User: An arginine on a helix of my target, a bacterial PadR N-terminal domain-containing transcription regulator, meets both chains of an antibody Fv.

The target sequence is: MVNKISSDLLRGHTDTIILKLLQSGDKYGYEISKLIHANSGGEYELKEATMYSSLKRLEHDGNITSYWGDETQGGRRKYYKVTARGRETYELNKENWESAKRILDHLL

The starting Fv is: VH: EVQLVQSGAEVKKPGSSVKVSCKASGGTIGDYYVSWVRQAPGQGLEWMGGIWADYGEINYAQKFQGRVTITADESTSTAYMELSSLRSEDTAVYYCARGLTYGPFALASWGQGTLVTVSS VL: NFMLTQPHSVSESPGKTVTISCTRSSGSIGNYGVYWYQQRPGSAPTTVIYRRNKRPSGVPDRFSGSIDSSSNSASLTISGLKTEDEADYYCQSRANSSPGLVFGGGTKLTVL

A model of the two together, with the target as the first chain:
């Protein structure tokens, strides 16, 4: 089993997870994917298509920007950077999750 | 606690420019998002734009795009807002306000305000 | 763009409770955040509520914030009203997809 938790259960939180990671510095896609896997204790692997769909949405909504880094052995890497708006989005989404967790703890 | 101290009141003629300063003490200006908000006499609050110097981010409200320039000088811990092509309706108190690190648009501390009067 | 609509004025007696509403015209108010500012005459604004219901240090717990998703509105509630609460109150929320902030028109609170 590649993921020990249903991707549907985490689907609504991909944007928030990415925003959290970007607060510690600008990152490119592979780096984001690697950190998500490592930070979940190897229990969650974010599919590449889902990650880039989230990045596109985040950029469209003004929560991140992107730029091309310097050339490396594998060519230029596209870096993502959280904006002031994106930092606010993270905080709002985290608070919504904490509320949802309290509600679900009561109902389940 | 970071305190924001603004430059003094100014009287300006229509067509000229004004540059208002906002000095941070007890912290570094680039550590947080600094917004500029104005208030015409008897009116409400209006956001003009902001800057987060450490992140190289500058934003302008669409209404002021092309007339406002927002900058920061990290060596003096001071943000600036310059409004050009002044009109009588630009008469207002201009505030700077800083956000929280984890909530840049939570305007946690406000400067004392700078009255700019535009009259012929 | 969108609007934040507040009542123009509210009044209530000392010791009572008042609620000031802030209705967002488009976009879910829960997704964009709500902030509340108090402005006494001749003074700079001060923050009383951020991100819906959080109080900065030094703001008394008789100030509270809430969200009602069904009416797409936020409320600032002030219990145990004091004469010092007489001020203008502004709600603020962020724009749908741009970096902009929008303020409500303000509510003048009179404590009779």
């Amino acid at each position: 089993m590649v993921n020990k938790i249903s991707s549907d259960l985490l689907r609504g939180h991909t944007d928030t997870i990415i925003l959290k990671l970007l607060q510690s510095g600008d990152k490119y896609g592979y780096e984001i994917s690697k950190l998500i896997h490592a930070n979940s204790g190897g229990e969650y692997e974010l599919k590449e298509a889902t990650m880039y769909s989230s990045l596109k949405r985040l950029e469209h909504d003004g929560n991140i920007t992107s730029y091309w880094g310097d050339e490396t052995q594998g060519g230029r890497r596209k870096y993502y950077k959280v904006t002031a708006r994106g930092r606010e989005t993270y905080e709002l989404n985290k608070e919504n999750w904490e509320s949802a967790k309290r509600i679900l703890d009561h109902l389940l | 606690e970071v305190q924001l101290v603004q430059s003094g009141a100014e009287v300006k003629k229509p067509g000229s420019s004004v540059k208002v300063s906002c000095k941070a003490s007890g912290g570094t200006i680039g550590d947080y998002y600094v917004s500029w908000v104005r208030q015409a006499p008897g009116q409400g609050l209006e956001w003009m734009g902001g800057i987060w110097a450490d992140y190289g981010e500058i934003n302008y409200a669409q209404k002021f795009q092309g007339r406002v320039t927002i900058t920061a000088d990290e060596s003096t811990s001071t943000a600036y807002m310059e409004l050009s092509s002044l009109r009588s309706e630009d008469t207002a108190v201009y505030y700077c306000a800083r956000g929280l690190t984890y909530g840049p648009f939570a305007l946690a501390s406000w400067g004392q305000g700078t009255l700019v009067t535009v009259s012929s | 763009n969108f609007m934040l609509t507040q009542p123009h004025s509210v009044s209530e007696s000392p010791g009572k409770t008042v609620t000031i509403s802030c209705t967002r015209s488009s976009g879910s108010i829960g997704n964009y955040g709500v902030y509340w500012y108090q402005q006494r005459p001749g003074s700079a604004p001060t923050t009383v509520i951020y991100r819906r219901n959080k109080r900065p240090s030094g703001v008394p717990d008789r100030f509270s914030g809430s969200i009602d998703s069904s009416s797409n509105s936020a409320s600032l509630t002030i219990s145990g009203l004091k004469t010092e609460d007489e001020a203008d109150y502004y709600c603020q929320s962020r724009a749908n997809s741009s970096p902009g902030l929008v303020f409500g028109g303000g509510t003048k609170l009179t404590v009779l």

How should I read the trials?

Expert: Every interface is a computer model, and every effect on binding is predicted from that model rather than measured. Each trial mutates the template, meaning the best design so far. Numbering runs sequentially along each chain, without an antibody scheme.

User: Light-chain Ser98 hydrogen-bonds through its backbone to target Arg85. What does Ser98Gly do?

Expert: It ranks better and becomes the template. Glycine keeps that bond and adds a backbone-to-backbone bond with target Asp61, probably because having no side chain lets the loop settle closer.

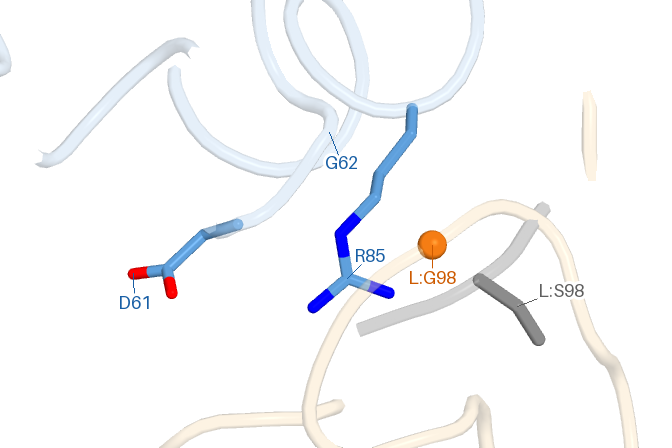
Light-chain Ser98Gly beside target Asp61, Gly62 and Arg85, with the old residue gray, the new orange and the target blue. Each close-up shows one of several predicted models, with close polar atoms joined by dashes; the discussion ignores those that don't recur across predictions.

User: Light-chain Tyr35 hydrogen-bonds to target Glu88. What about Tyr35Asn with light-chain Gly98Ser, at the Asp61 and Arg85 contact?

Expert: The pair underperforms in silico. Asparagine makes no steady contact and serine lacks the Asp61 bond, so both losses may contribute.

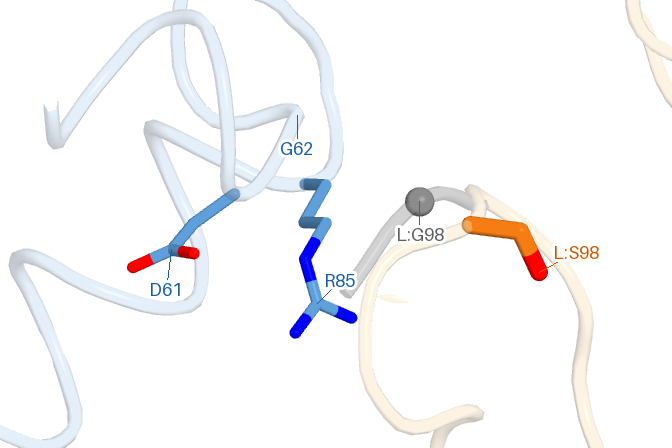
Light-chain Gly98Ser beside target Asp61, Gly62 and Arg85.

User: Heavy-chain Phe105 rests against target Ala84, Arg85 and Glu88, while light-chain Arg94 hydrogen-bonds to target Thr89 and the Arg85 backbone. How do Phe105Tyr and Arg94Glu fare together?

Expert: They rank far worse, and the complex is too uncertain to read contacts from. An acid near Glu88 or a buried hydroxyl could be responsible.

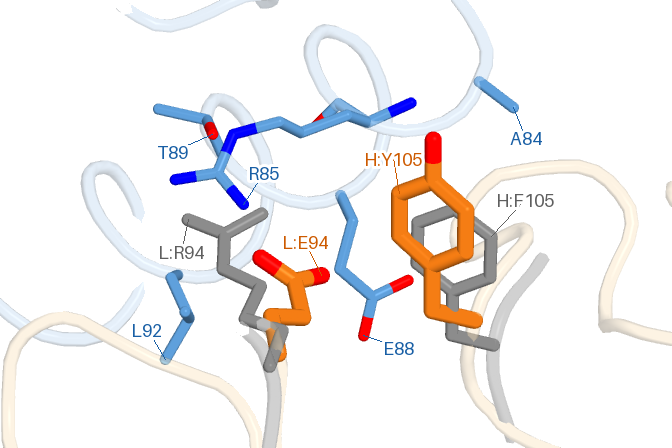
Light-chain Arg94Glu and heavy-chain Phe105Tyr laid onto the earlier pose, with target Ala84, Arg85, Glu88 and Thr89.

User: Heavy-chain Tyr33 touches target Ala84, and heavy-chain Tyr55 contacts target Lys81 and Arg87. What about Tyr33Ala with Tyr55Glu?

Expert: Predicted affinity decreases. Alanine loses contact, and glutamate lies against target Thr83. Heavy-chain Asp54 gains a salt bridge to Arg87, but heavy-chain Trp52 and Glu57 lose contacts, suggesting that this edge shifts unfavorably.

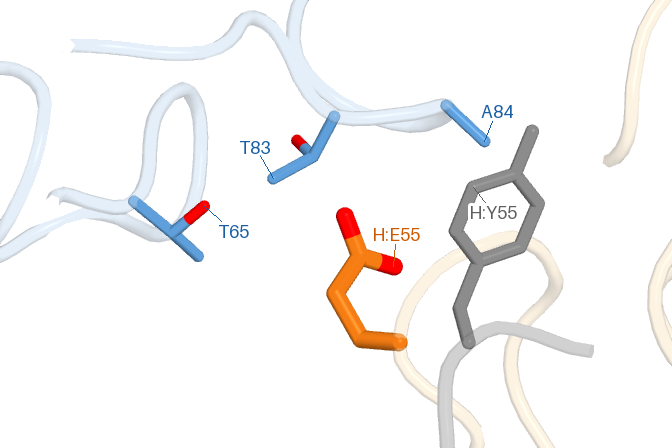
Heavy-chain Tyr55Glu near target Thr65, Thr83 and Ala84, with the old binder laid onto the new pose.

User: And heavy-chain Phe105Met alone, replacing the ring against target Ala84, Arg85 and Glu88?

Expert: This outperforms the template in silico and is carried forward. Methionine touches the same residues while other contacts rearrange, including a new backbone bond from light-chain Gly30 to target Asn96. A flexible hydrophobic chain may fit this helix better than a rigid ring.

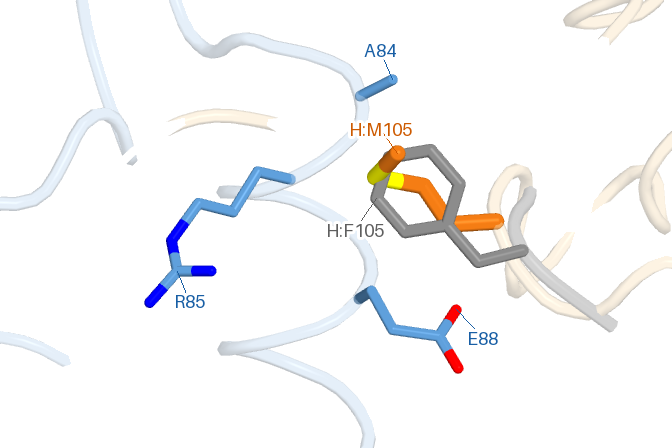
Heavy-chain Phe105Met against target Ala84, Arg85 and Glu88.

User: Light-chain Gly98 bonds to target Asp61 and Arg85. What happens with Gly98Val?

Expert: Predicted affinity decreases sharply. Both bonds disappear, and light-chain Ser97 leaves Asp61. The branched side chain probably disrupts the loop's close approach.

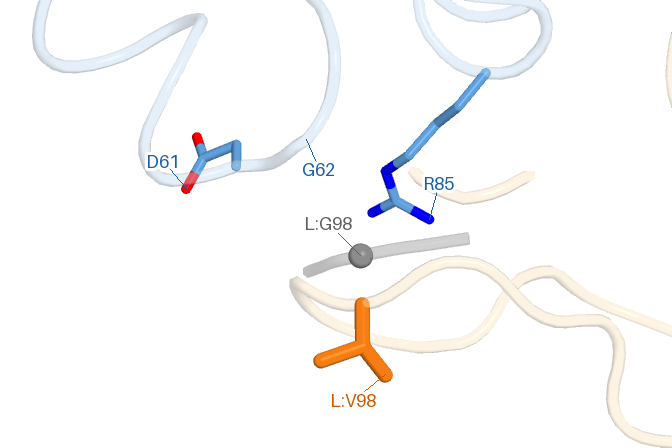
Light-chain Gly98Val beside target Asp61, Gly62 and Arg85.

User: And light-chain Gly98Asn, at those same contacts?

Expert: It ranks worse. The Arg85 bond survives, but the loop's contacts with Asp61 do not, again suggesting little room for a side chain.

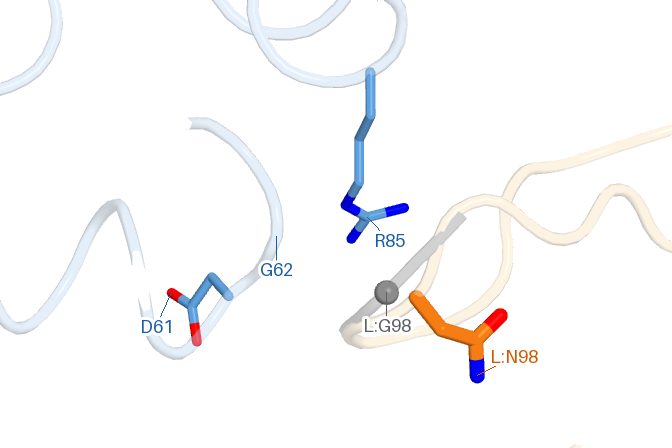
Light-chain Gly98Asn beside target Asp61, Gly62 and Arg85.

User: Light-chain Ser97 leans on target Asp61, next to that glycine. What about Ser97Phe with Gly98Val?

Expert: The pair underperforms heavily in silico. Phenylalanine reaches Asp61, but valine only grazes Arg85, and light-chain Arg51 loses its salt bridge to target Glu88. Given its effect alone, valine is the likely cause.

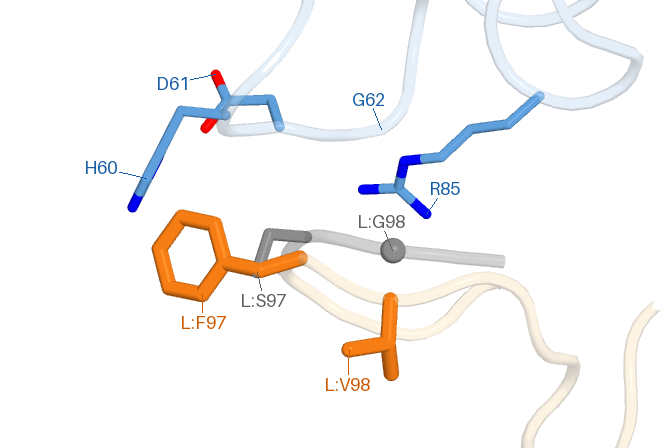
Light-chain Ser97Phe and Gly98Val near target His60, Asp61, Gly62 and Arg85.

User: Light-chain Lys54 forms a salt bridge with target Glu95. What does Lys54Phe do?

Expert: The ranking is about the same, so the template stays. Phenylalanine makes no steady contact, which suggests the bridge adds little, as is common for exposed charge pairs.

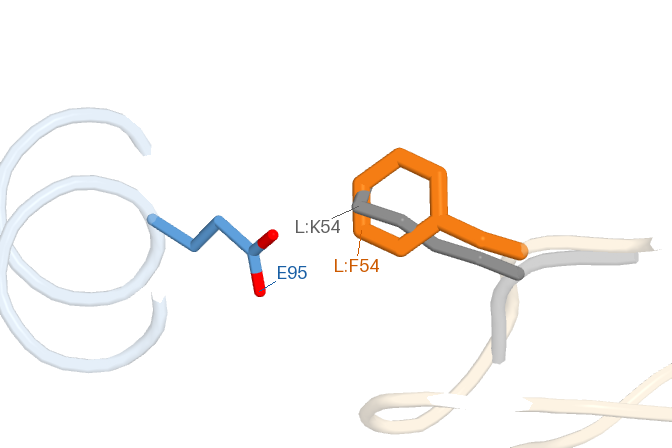
Light-chain Lys54Phe near target Glu95.

User: Heavy-chain Met105 covers target Ala84, Arg85 and Glu88, and light-chain Tyr35 bonds to Glu88. How about Met105Tyr with Tyr35Gln?

Expert: Together they rank worse. The new tyrosine misses Ala84, glutamine has no steady contact, and light-chain Arg51 comes away from Glu88. Poorer coverage of this patch may explain it, though neither mutation is isolated.

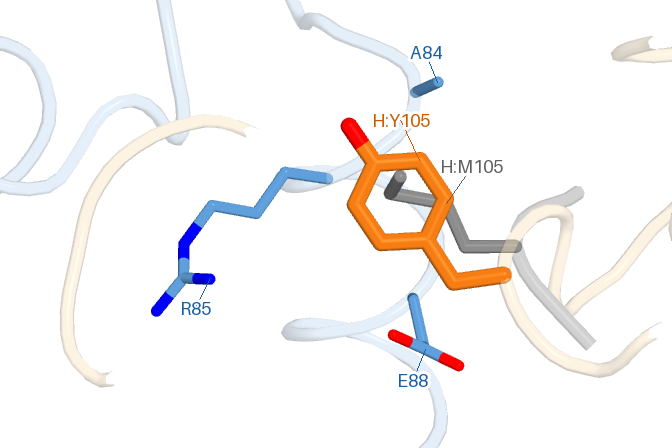
Heavy-chain Met105Tyr beside target Ala84, Arg85 and Glu88.

User: Light-chain Gly30 and Ala95 bond through their backbones to target Asn96 and Arg85, respectively. What about Gly30Gln with Ala95Arg?

Expert: Predicted affinity is essentially unchanged, and neither is kept. Both bonds persist, presumably because they need no particular side chain.

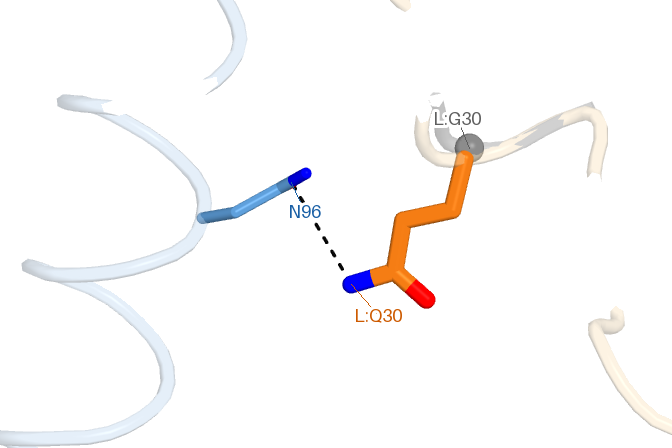
Light-chain Gly30Gln near target Asn96.

User: Heavy-chain Tyr55 lies against target Arg87, and its backbone bonds to target Lys81. What does Tyr55Asp do?

Expert: It ranks about level and is not adopted. A salt bridge to Lys81 replaces the old contacts, apparently an even trade.

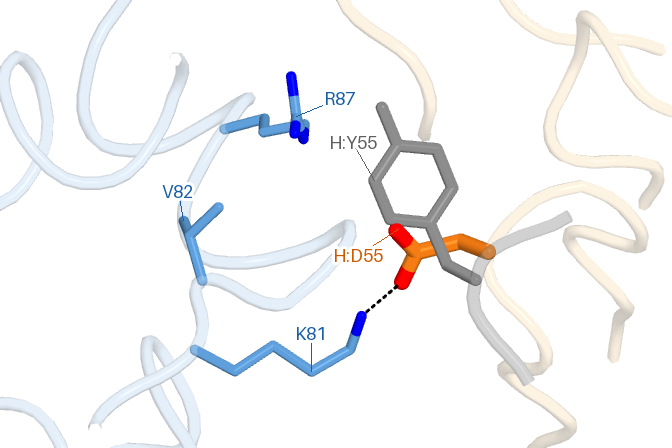
Heavy-chain Tyr55Asp near target Lys81, Val82 and Arg87.

User: Heavy-chain Tyr102 now only brushes target Glu91. What about Tyr102Asn with light-chain Ala95Pro, at the backbone bond to target Arg85?

Expert: Predicted affinity increases, and both join the template. Their contacts stay the same, while heavy-chain Met105 loses touch with Arg85, so contacts do not explain the gain. Proline might stiffen its loop, but either mutation could be responsible.

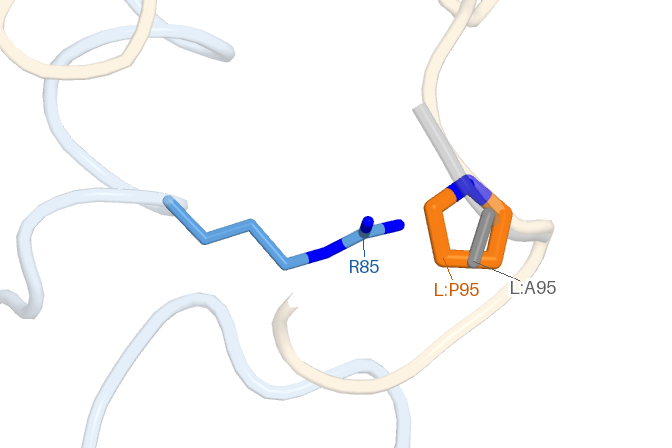
Light-chain Ala95Pro beside target Arg85.

User: Heavy-chain Asp54 has no steady target contact. What about Asp54Thr?

Expert: The ranking hardly moves, and the template stays. Threonine does not engage the target either.

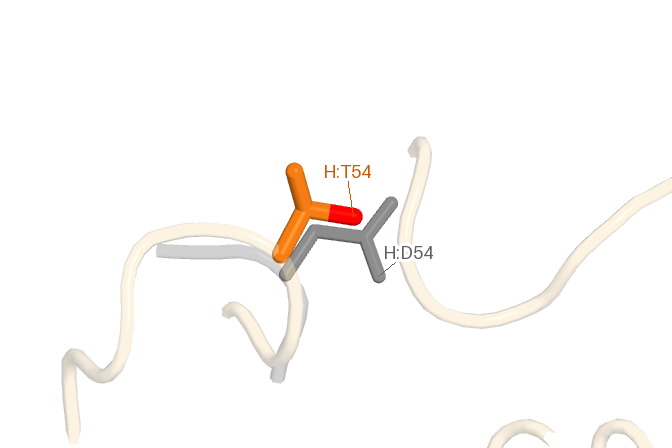
Heavy-chain Asp54Thr, with no target residue close enough to draw.

User: Heavy-chain Trp52 rests on target Ala84 and Arg87. How does Trp52Asn fare?

Expert: It roughly matches the template in silico, so tryptophan remains. Asparagine hydrogen-bonds to Arg87, which may offset the lost packing.

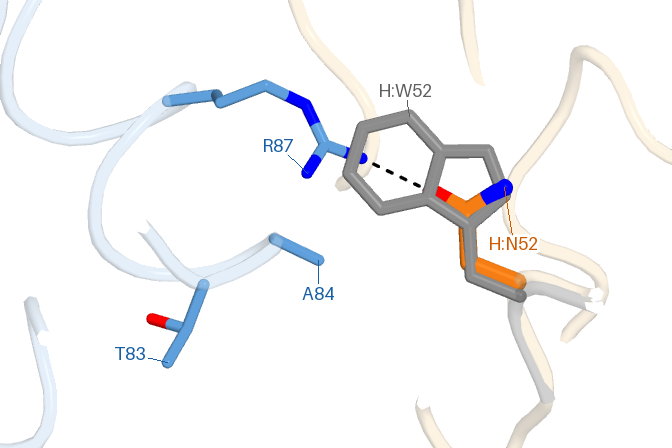
Heavy-chain Trp52Asn near target Thr83, Ala84 and Arg87.

User: Heavy-chain Gly103 skims target Glu88 and Glu91. Light-chain Arg94 touches Glu88 and bonds to target Thr89 and Arg85, close to the latter's positive charge. What about Gly103Ser with Arg94Leu?

Expert: The pair ranks better and becomes the template. Serine hydrogen-bonds to Glu88, leucine nestles against Arg85 and Glu88, and heavy-chain Met105 regains Arg85, although light-chain Arg51 loses its Glu88 salt bridge. The new bond and relief of charge repulsion may both help, but their shares cannot be separated.

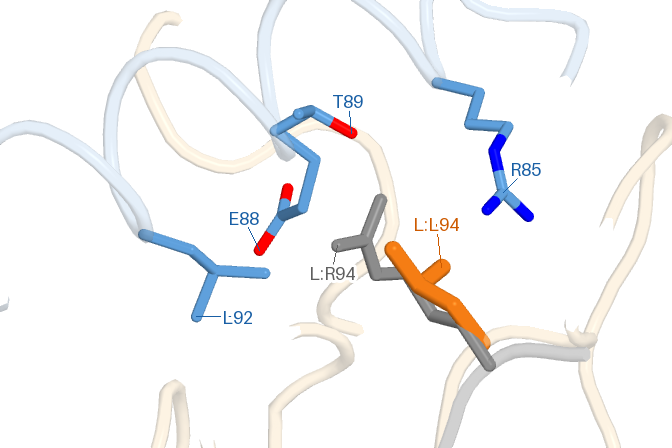
Light-chain Arg94Leu beside target Arg85, Glu88, Thr89 and Leu92.

User: Which design ranks best overall?

Expert: The one carrying heavy-chain Tyr102Asn, Gly103Ser and Phe105Met with light-chain Arg94Leu, Ala95Pro and Ser98Gly. It ranks far better than the start, and its interface is confidently predicted.

Its sequence is: VH: EVQLVQSGAEVKKPGSSVKVSCKASGGTIGDYYVSWVRQAPGQGLEWMGGIWADYGEINYAQKFQGRVTITADESTSTAYMELSSLRSEDTAVYYCARGLTNSPMALASWGQGTLVTVSS VL: NFMLTQPHSVSESPGKTVTISCTRSSGSIGNYGVYWYQQRPGSAPTTVIYRRNKRPSGVPDRFSGSIDSSSNSASLTISGLKTEDEADYYCQSLPNSGPGLVFGGGTKLTVL

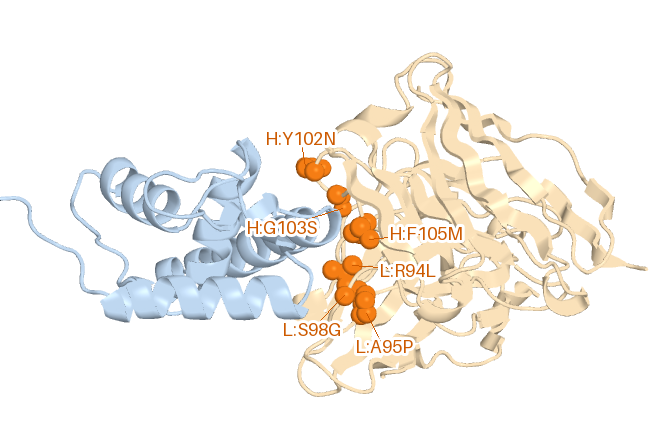
The final complex, with the target pale blue, the binder pale orange and side chains that differ from the start as orange spheres.

User: What does this target want from a binder?

Expert: The predictions favor close coverage of target Ala84, Arg85 and Glu88. Heavy-chain Met105 and light-chain Leu94 supply nonpolar, nonaromatic side chains that suit the carbon stems of the charged pair, while light-chain Tyr35 and heavy-chain Ser103 offer hydroxyls to Glu88. The leucine and serine are supported only in combination.

They also favor glycine at light-chain 98, whose backbone reaches target Asp61 and joins those of light-chain 95 and 96 in bonding to Arg85. Heavy-chain 52, 54 and 55 and light-chain 54 appear more tolerant.

They disfavor the side chains tried at light-chain 98, especially valine. On the less direct evidence of paired mutations, they also argue against tyrosine at heavy-chain 105, an acid at light-chain 94, shortening light-chain Tyr35, and replacing heavy-chain Tyr33 and Tyr55 together.